# Designing a minibinder against an MgtE intracellular domain protein

The target is the magnesium transporter MgtE intracellular domain-containing protein from Candidatus Woesebacteria.

Target sequence: MSKLFYDHLITLDNLEREISKITETPEEKEEIWQIIDEMVHHRVLGCILDRLPKEHHHQFLSLFYECPYDEKILQFIEELVEDDIEDLIKKETKVFSQEILQEIFRKG

Starting minibinder: MSERERDERLRRRGEEFLRENPGVNPEFFRRELDSVLLLAEVSGVDVGEEAFERFLRLYRRLLQ

Co-folded model of the target and the binder:
């Protein structure tokens, strides 16, 4: 069951593959993914809120908290944001994936 | 207490965290902190020290 309205815009398959190479147990992998999932959530919502006019922030959050998987949330955002928000979300999560891999695999 | 005063306290705690954890990339951490603070401001949720400390603890575990 879909959890969030933006899930179809992001892919973390490459990140998951790389993380699996360095984790020894399913418990370690799950712990890492919980943290990553929280960070992705922060980055996507932050990306939206940075571009959505402040007078609409309350309505966006109300829609999101009432039904977080609703396709109408993206429609609402796209009507109010001049930028291509779907493209921005895709780019932001791609950048995030590259940055987190760089941090996790940093040996010095 | 204003949002500015709360944000300053949390950012100061974040800088303390960076000093305590020299292996953490400061630019990467600060971008995450910016996102957390923005969400708290817009949500109207008061980010308490307890919740912020949980975030810092999870963040450190990710980078160990």
């Amino acid at each position: 069951m879909s959890k969030l309205f933006y899930d179809h815009l992001i892919t973390l398959d490459n990140l998951e593959r790389e993380i699996s190479k360095i984790t020894e147990t399913p418990e370690e992998k799950e712990e890492i993914w919980q943290i990553i999932d929280e960070m992705v959530h922060h980055r996507v919502l932050g990306c939206i809120l940075d571009r959505l006019p402040k007078e609409h922030h309350h309505q966006f959050l109300s829609l999101f908290y009432e039904c977080p998987y609703d396709e109408k949330i993206l429609q609402f955002i796209e009507e109010l944001v001049e930028d291509d928000i779907e493209d921005l979300i895709k780019k932001e999560t791609k950048v995030f994936s590259q940055e987190i891999l760089q941090e996790i695999f940093r040996k010095g | 207490m204003s949002e500015r005063e709360r944000d300053e306290r949390l950012r100061r705690r974040g800088e303390e965290f960076l000093r305590e954890n020299p292996g953490v990339n400061p630019e990467f951490f600060r971008r995450e902190l910016d996102s957390v603070l923005l969400l708290a401001e817009v949500s109207g949720v008061d980010v308490g020290e307890e919740a912020f400390e949980r975030f810092l603890r999870l963040y450190r575990r990710l980078l160990q």

All structures and binding outcomes described here are computed, with nothing measured in the lab.

## The second and third helices

The first variant combines L39V and Q64R, and predicted affinity increases. The starting design has no reliable pose, but now V39, in the binder's second helix, rests against target H42 and L45. The terminal R64 finds no lasting partner, so valine is the likelier contributor, though neither is tested alone. This variant becomes the parent, the best design so far, on which new substitutions are made.

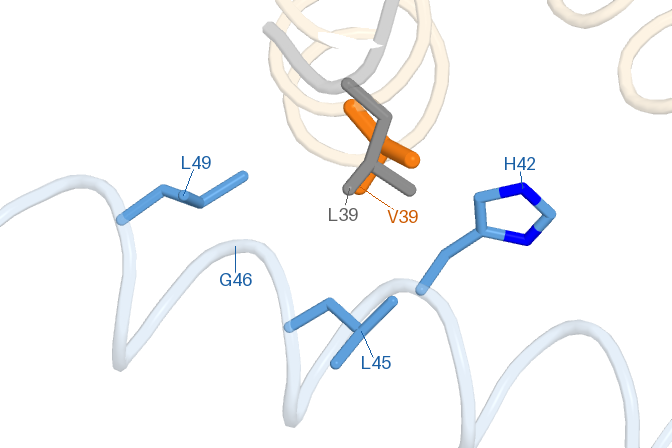
L39V beside target H42, L45, G46 and L49, with the old side chain gray, the new one orange and target residues blue. Dashes in these pictures mark polar contacts in a single prediction; the text goes by what most predictions agree on, which may be fewer bonds.

With R54E and R61A, predicted affinity decreases. In the parent, these third-helix arginines form salt bridges, R54 with target E38 and R61 with target E31. Reversing one charge and removing the other plausibly costs both attractions, and the binder no longer docks convincingly. The parent stays.

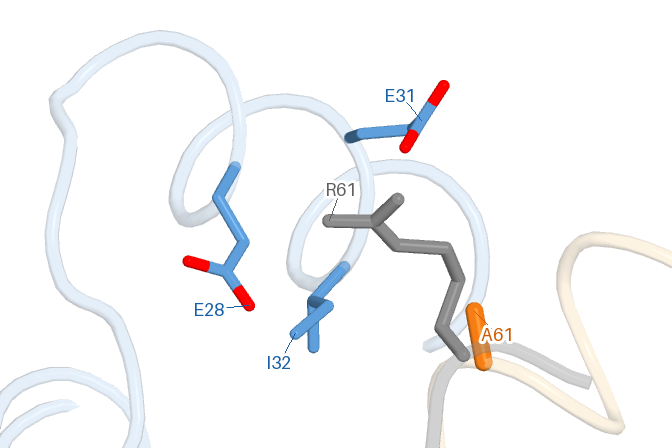
R61A with target E28, E31 and I32.

V39Y together with L58I brings a large decrease in predicted affinity, and the pose becomes uncertain. Tyrosine may be too bulky for the space V39 fills by target H42 and L45. Isoleucine, which branches closer to the backbone, might also disturb the contact binder L58 makes with target I35.

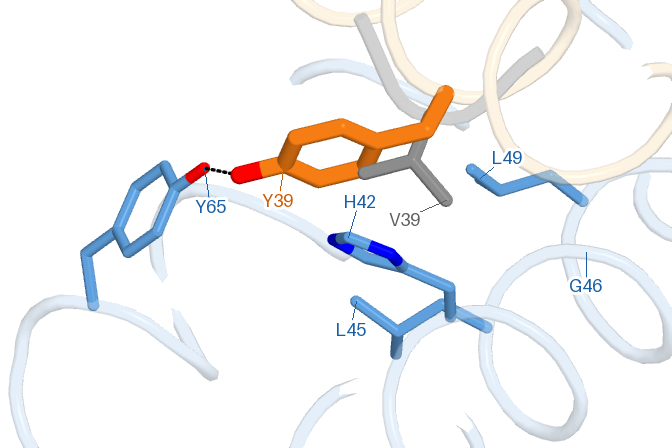
V39Y among target H42, L45, G46, L49 and Y65.

Pairing E5A with V39L decreases predicted affinity. Binder E5, in the first helix, has no consistent contact to lose, which points suspicion at the restored leucine. Like the starting design, this variant lacks a dependable pose, suggesting that target H42 and L45 accommodate the shorter valine more easily.

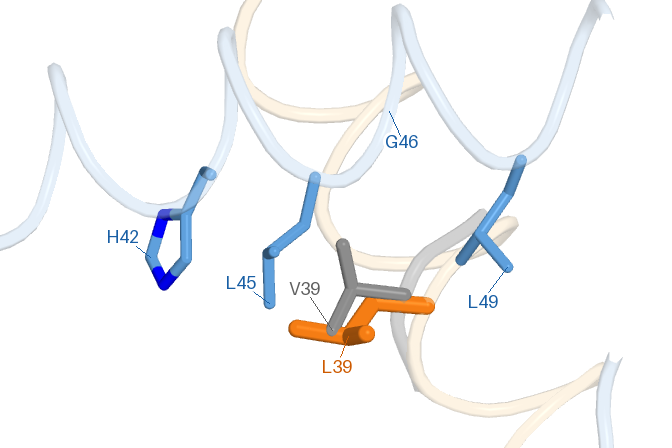
V39L next to target H42, L45, G46 and L49.

Next come F28W and S43L, and predicted affinity decreases sharply. The parent's F28 lies across target M39, F96, E99, I100 and E103, while its S43 only grazes target L61 and Y65. Both substitutions enlarge second-helix side chains and could crowd the interface, but no trustworthy pose remains to show where.

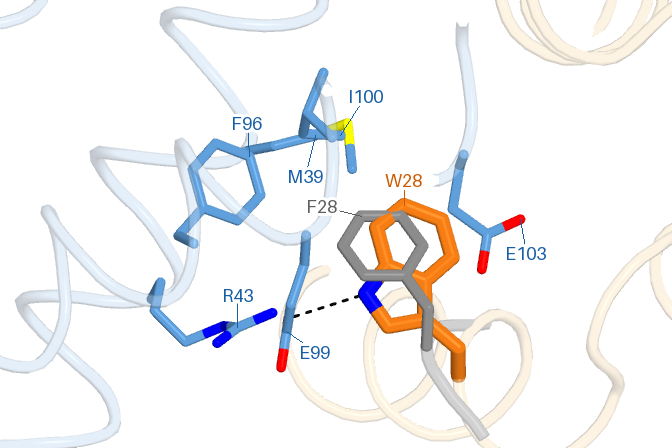
F28W with target M39, R43, F96, E99, I100 and E103.

For E32V with R57P, predicted affinity decreases and the docking is again unresolved. Binder E32 lies against target M39 and F96 and forms a salt bridge with target R43, a polar interaction valine cannot supply. Binder R57 has no stable partner in the parent, but proline there could distort the third helix.

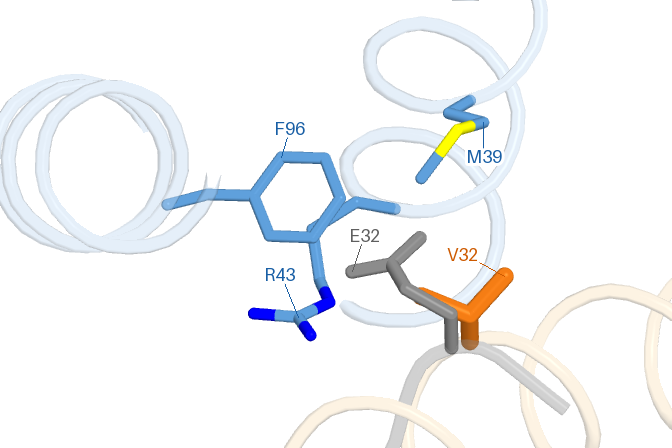
E32V near target M39, R43 and F96.

V24D and R61E produce a steep decrease in predicted affinity, leaving no credible pose. The binder's loop residue V24 brushes target E103, and its R61 pairs with target E31. Each substitution would therefore put a negative charge near a target glutamate, making repulsion a reasonable explanation.

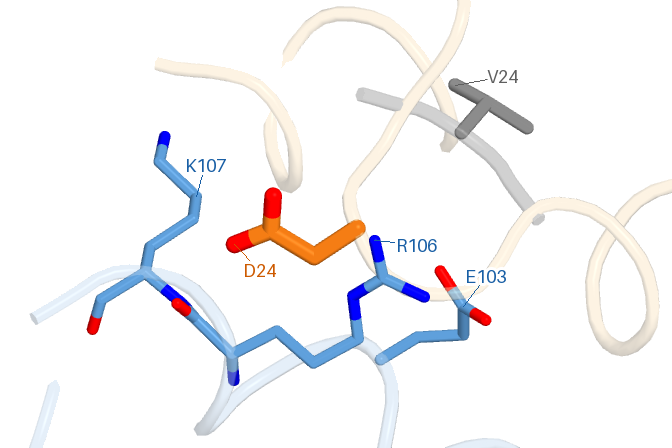
V24D laid onto the parent's pose, with target E103, R106 and K107.

## Packing around target M39, I100 and I104

When F28I is combined with L58F, predicted affinity decreases. Binder I28 keeps only target E99 from the broad patch that F28 covers. Meanwhile, F58 extends beyond leucine's contact with target I35 to reach I36, M39 and I100. The aromatic ring takes over some of the vacated surface, but apparently not enough to compensate, and binder V42 also loses target H57.

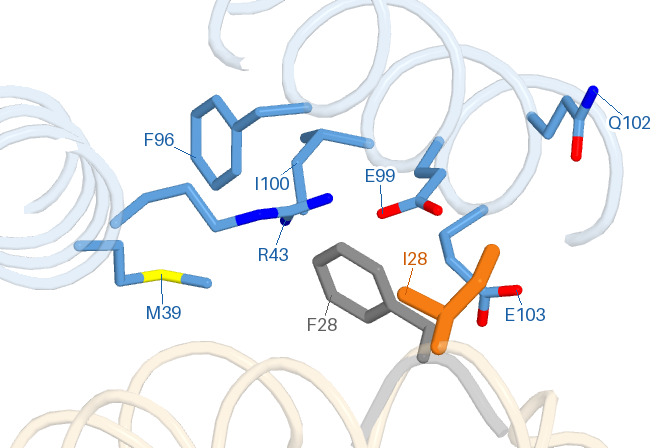
F28I with target M39, R43, F96, E99, I100, Q102 and E103.

Two threonine substitutions, V39T and L62T, also decrease predicted affinity. Binder T39 gains a hydrogen bond to target H42 but loses L45, while T62 keeps leucine's contact with target I104 and adds F105. Elsewhere, binder F28 leaves target F96 and I100, and binder N25 loses its backbone hydrogen bond to target E103. The new polar bond seems a poor trade for these losses.

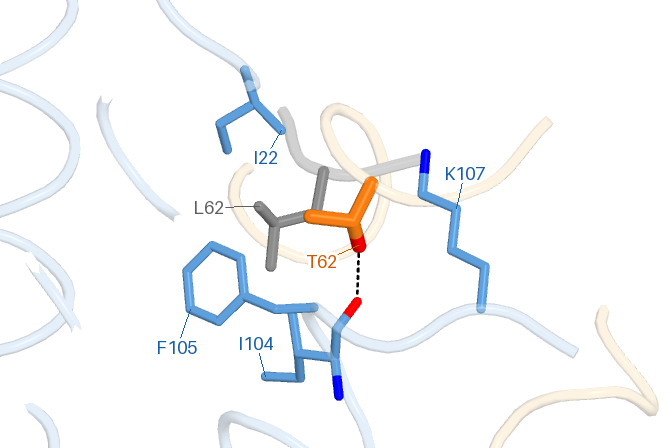
L62T beside target I22, I104, F105 and K107.

The combination of F28I, F55L and L58F gives a large increase in predicted affinity. Binder I28 lies against target E99 and E103, while F58 nestles among target I32, I35, I36, M39 and I100, a hydrophobic patch well suited to its ring. Binder R31 also gains contact with target E99.

F55L is the only difference from the earlier F28I and L58F variant, so it makes the difference in this background. Yet binder residue 55 only skims target M39 before and after, so its contacts do not explain the gain. Perhaps the smaller leucine leaves room for F58, one helical turn away. All three substitutions enter the parent.

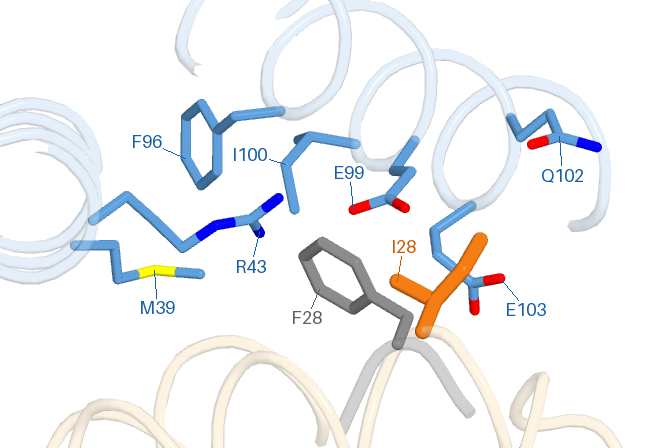
F28I, here accompanied by F55L and L58F, with target M39, R43, F96, E99, I100 and E103.

## The surface around target H42 and R43

Replacing two second-helix serines through S35E and S43Y decreases predicted affinity markedly. Binder E35 keeps serine's contact with target H42 and reaches R43, but forms no salt bridge. Binder Y43 exchanges serine's hydrogen bond to target Y65 for one to H41, and leans on L45 and Y65. Binder R61 also shifts from target E28 to E31. The larger side chains may shift the binder unfavorably, though the contacts give no clear cause.

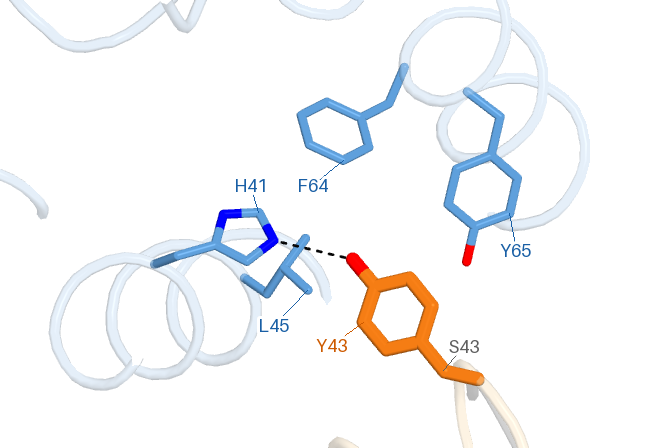
S43Y with target H41, L45, F64 and Y65.

Predicted affinity decreases substantially with E32D, A51W and R54D. The shorter binder D32 retains target M39 and the R43 salt bridge but loses F96, while W51 presses on target H42, which alanine hardly reaches. The clearest liability is probably binder D54, which replaces arginine's salt bridge to target E38 with two negative charges side by side. It also loses contact with target I35.

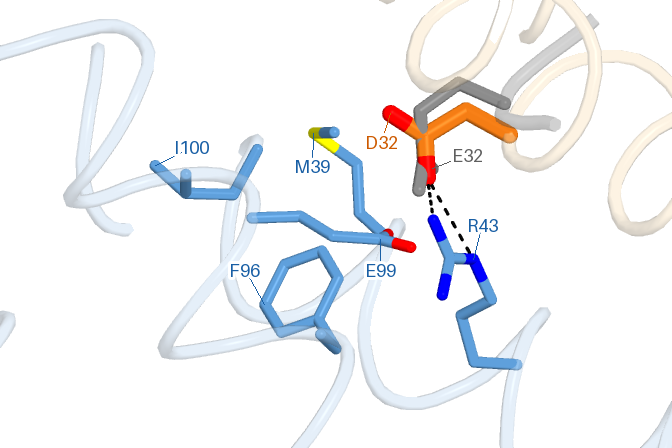
E32D among target M39, R43, F96, E99 and I100.

V42A and F58Y lead to a large decrease in predicted affinity. Binder A42 settles against target L61, where valine makes only glancing contact. Binder Y58 keeps target I35, M39 and I100 but loses I32 and I36. Its hydroxyl may be hard to accommodate on such a nonpolar patch, although the alanine could share the blame.

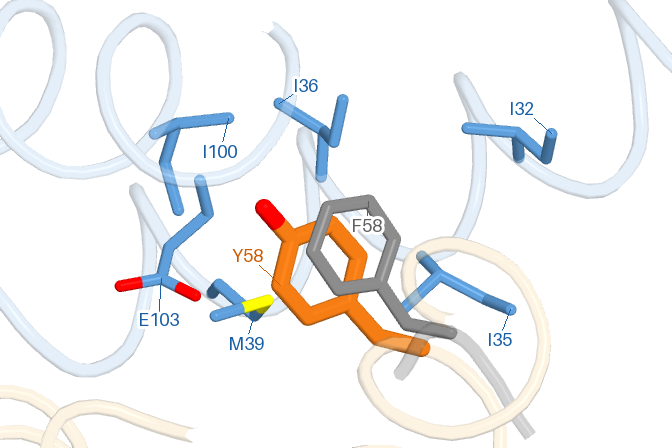
F58Y with target I32, I35, I36, M39, I100 and E103.

With E32Q and V36I, predicted affinity increases. Binder Q32 gives up glutamate's salt bridge to target R43 and its contact with F96, but hydrogen bonds to both R43 and the backbone of target M39. An amide can donate as well as accept hydrogen bonds, and its neutrality removes the like-charge pairing with target E99. Binder I36 reaches target H42, which valine does not hold in the parent, and binder V39 regains target L45. Either substitution could contribute, and both are carried forward.

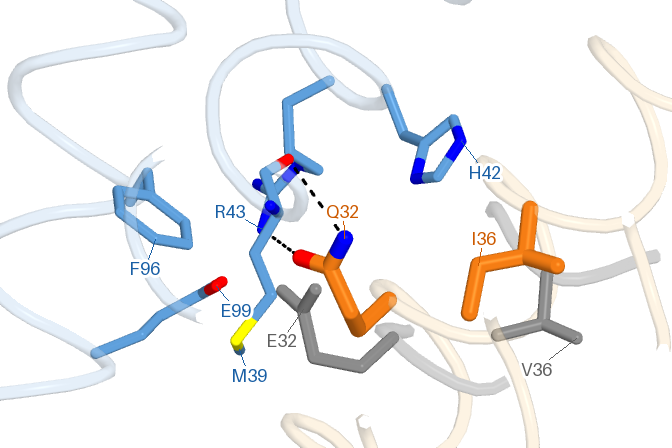
E32Q and V36I with target M39, H42, R43, F96 and E99.

## Charged and polar edges

D7R paired with R57E increases predicted affinity. Binder position 7 has no persistent target contact with either side chain. Binder E57 still touches target I35 but loses the salt bridge that R57 now makes with target E31, and binder R61 moves over from target E28 to take it up. Binder A51 also gains target H42. These exchanges do not clearly explain the improvement, but both substitutions join the parent.

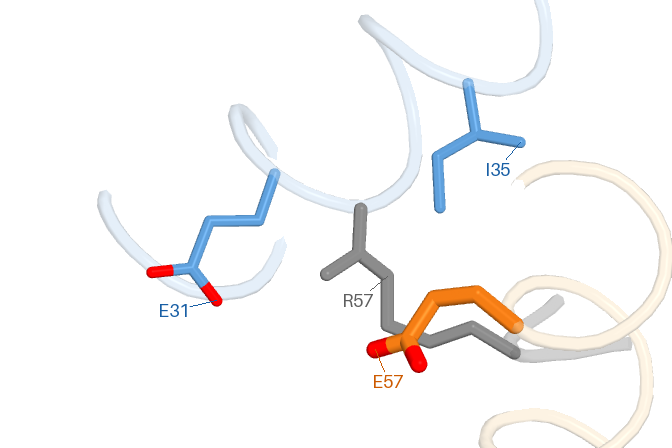
R57E beside target E31 and I35.

R31I and S35Y together cause a pronounced decrease in predicted affinity, and no convincing pose survives. Isoleucine cannot replace the salt bridge from binder R31 to target E99, even though it would remove a positive charge near target R43. Tyrosine may also overfill the space binder S35 occupies against target H42 and R43.

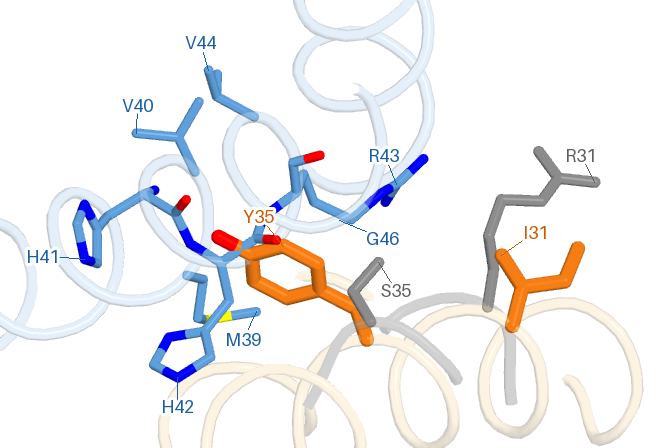
S35Y and R31I laid onto the parent's pose, with target M39, V40, H41, H42, R43, V44 and G46.

In the variant carrying N25Q, I36Y and L62V, predicted affinity decreases. The binder's loop residue Q25 preserves the backbone hydrogen bond to target E103 and also leans against that residue. Binder Y36 adds target M39 to its H42 contact, while the shorter V62 keeps target I104 but loses E103. Binder L38, A51 and R54 lose contacts too, hinting at a poorer overall fit that cannot be assigned to one substitution.

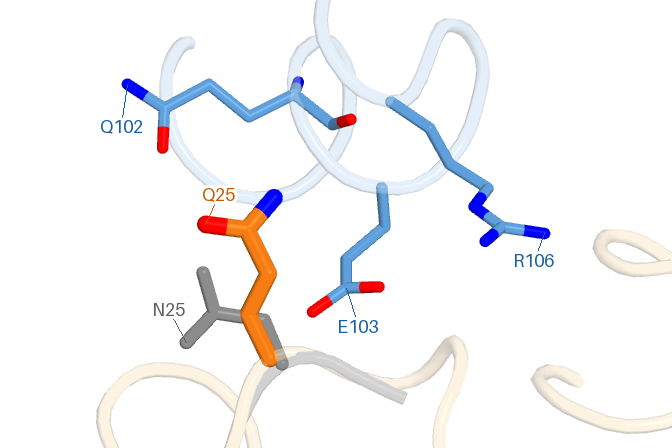
N25Q near target Q102, E103 and R106.

N25S with V47Q leaves predicted affinity essentially unchanged. Binder S25 keeps the hydrogen bond to target E103, as expected for a bond made through the backbone. In the third helix, Q47 trades valine's faint contact with target H42 for a hydrogen bond to target Y65. The pair brings no evident net benefit, so the parent stays.

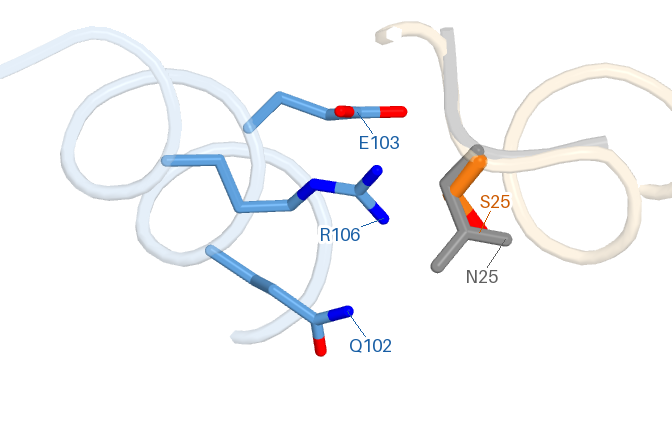
N25S with target Q102, E103 and R106.

## What this target wants from a binder

The best design carries D7R, F28I, E32Q, V36I, L39V, F55L, R57E, L58F and Q64R. Its predicted affinity is far higher than that of the starting design, and its modelled interface is well defined.

Final minibinder: MSERERRERLRRRGEEFLRENPGVNPEIFRRQLDSILLVAEVSGVDVGEEAFERLLEFYRRLLR

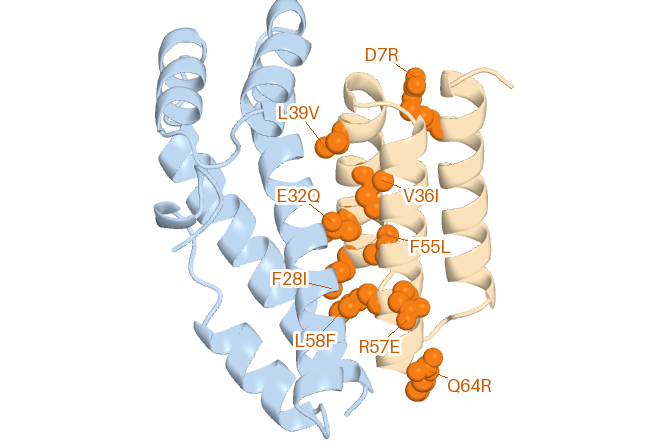
The final complex, with the target pale blue, the binder pale orange and side chains that differ from the start as orange spheres.

The predictions favor closely fitted hydrophobic side chains on the binder's second and third helices. Binder F58 covers target I32, I36, M39 and I100, and is favored in combination with binder I28 and L55. Compact V39 suits target H42 and L45, with binder I36 also meeting H42. Binder L38 and V42 rest on the surface around target L49, and binder L62 covers target E103 and I104.

Around this packing, the models favor arginines at binder positions 31, 54 and 61, facing target E99, E38 and E31 respectively. Neutral Q32 suits the mixed charges near target M39 and R43. Small serines fit at binder positions 35 and 43, the latter hydrogen bonding to target Y65. Target E103 takes hydrogen bonds from binder Y59 and from the backbone at position 25, which persists with several side chains.

The predictions argue against acidic residues at binder positions 24, 54 and 61, bulky ones at 35, 39 and 43, and hydroxyl groups at 39 and 58. Because these substitutions were all tested alongside others, each warning is an inference about what the modelled interface tolerates.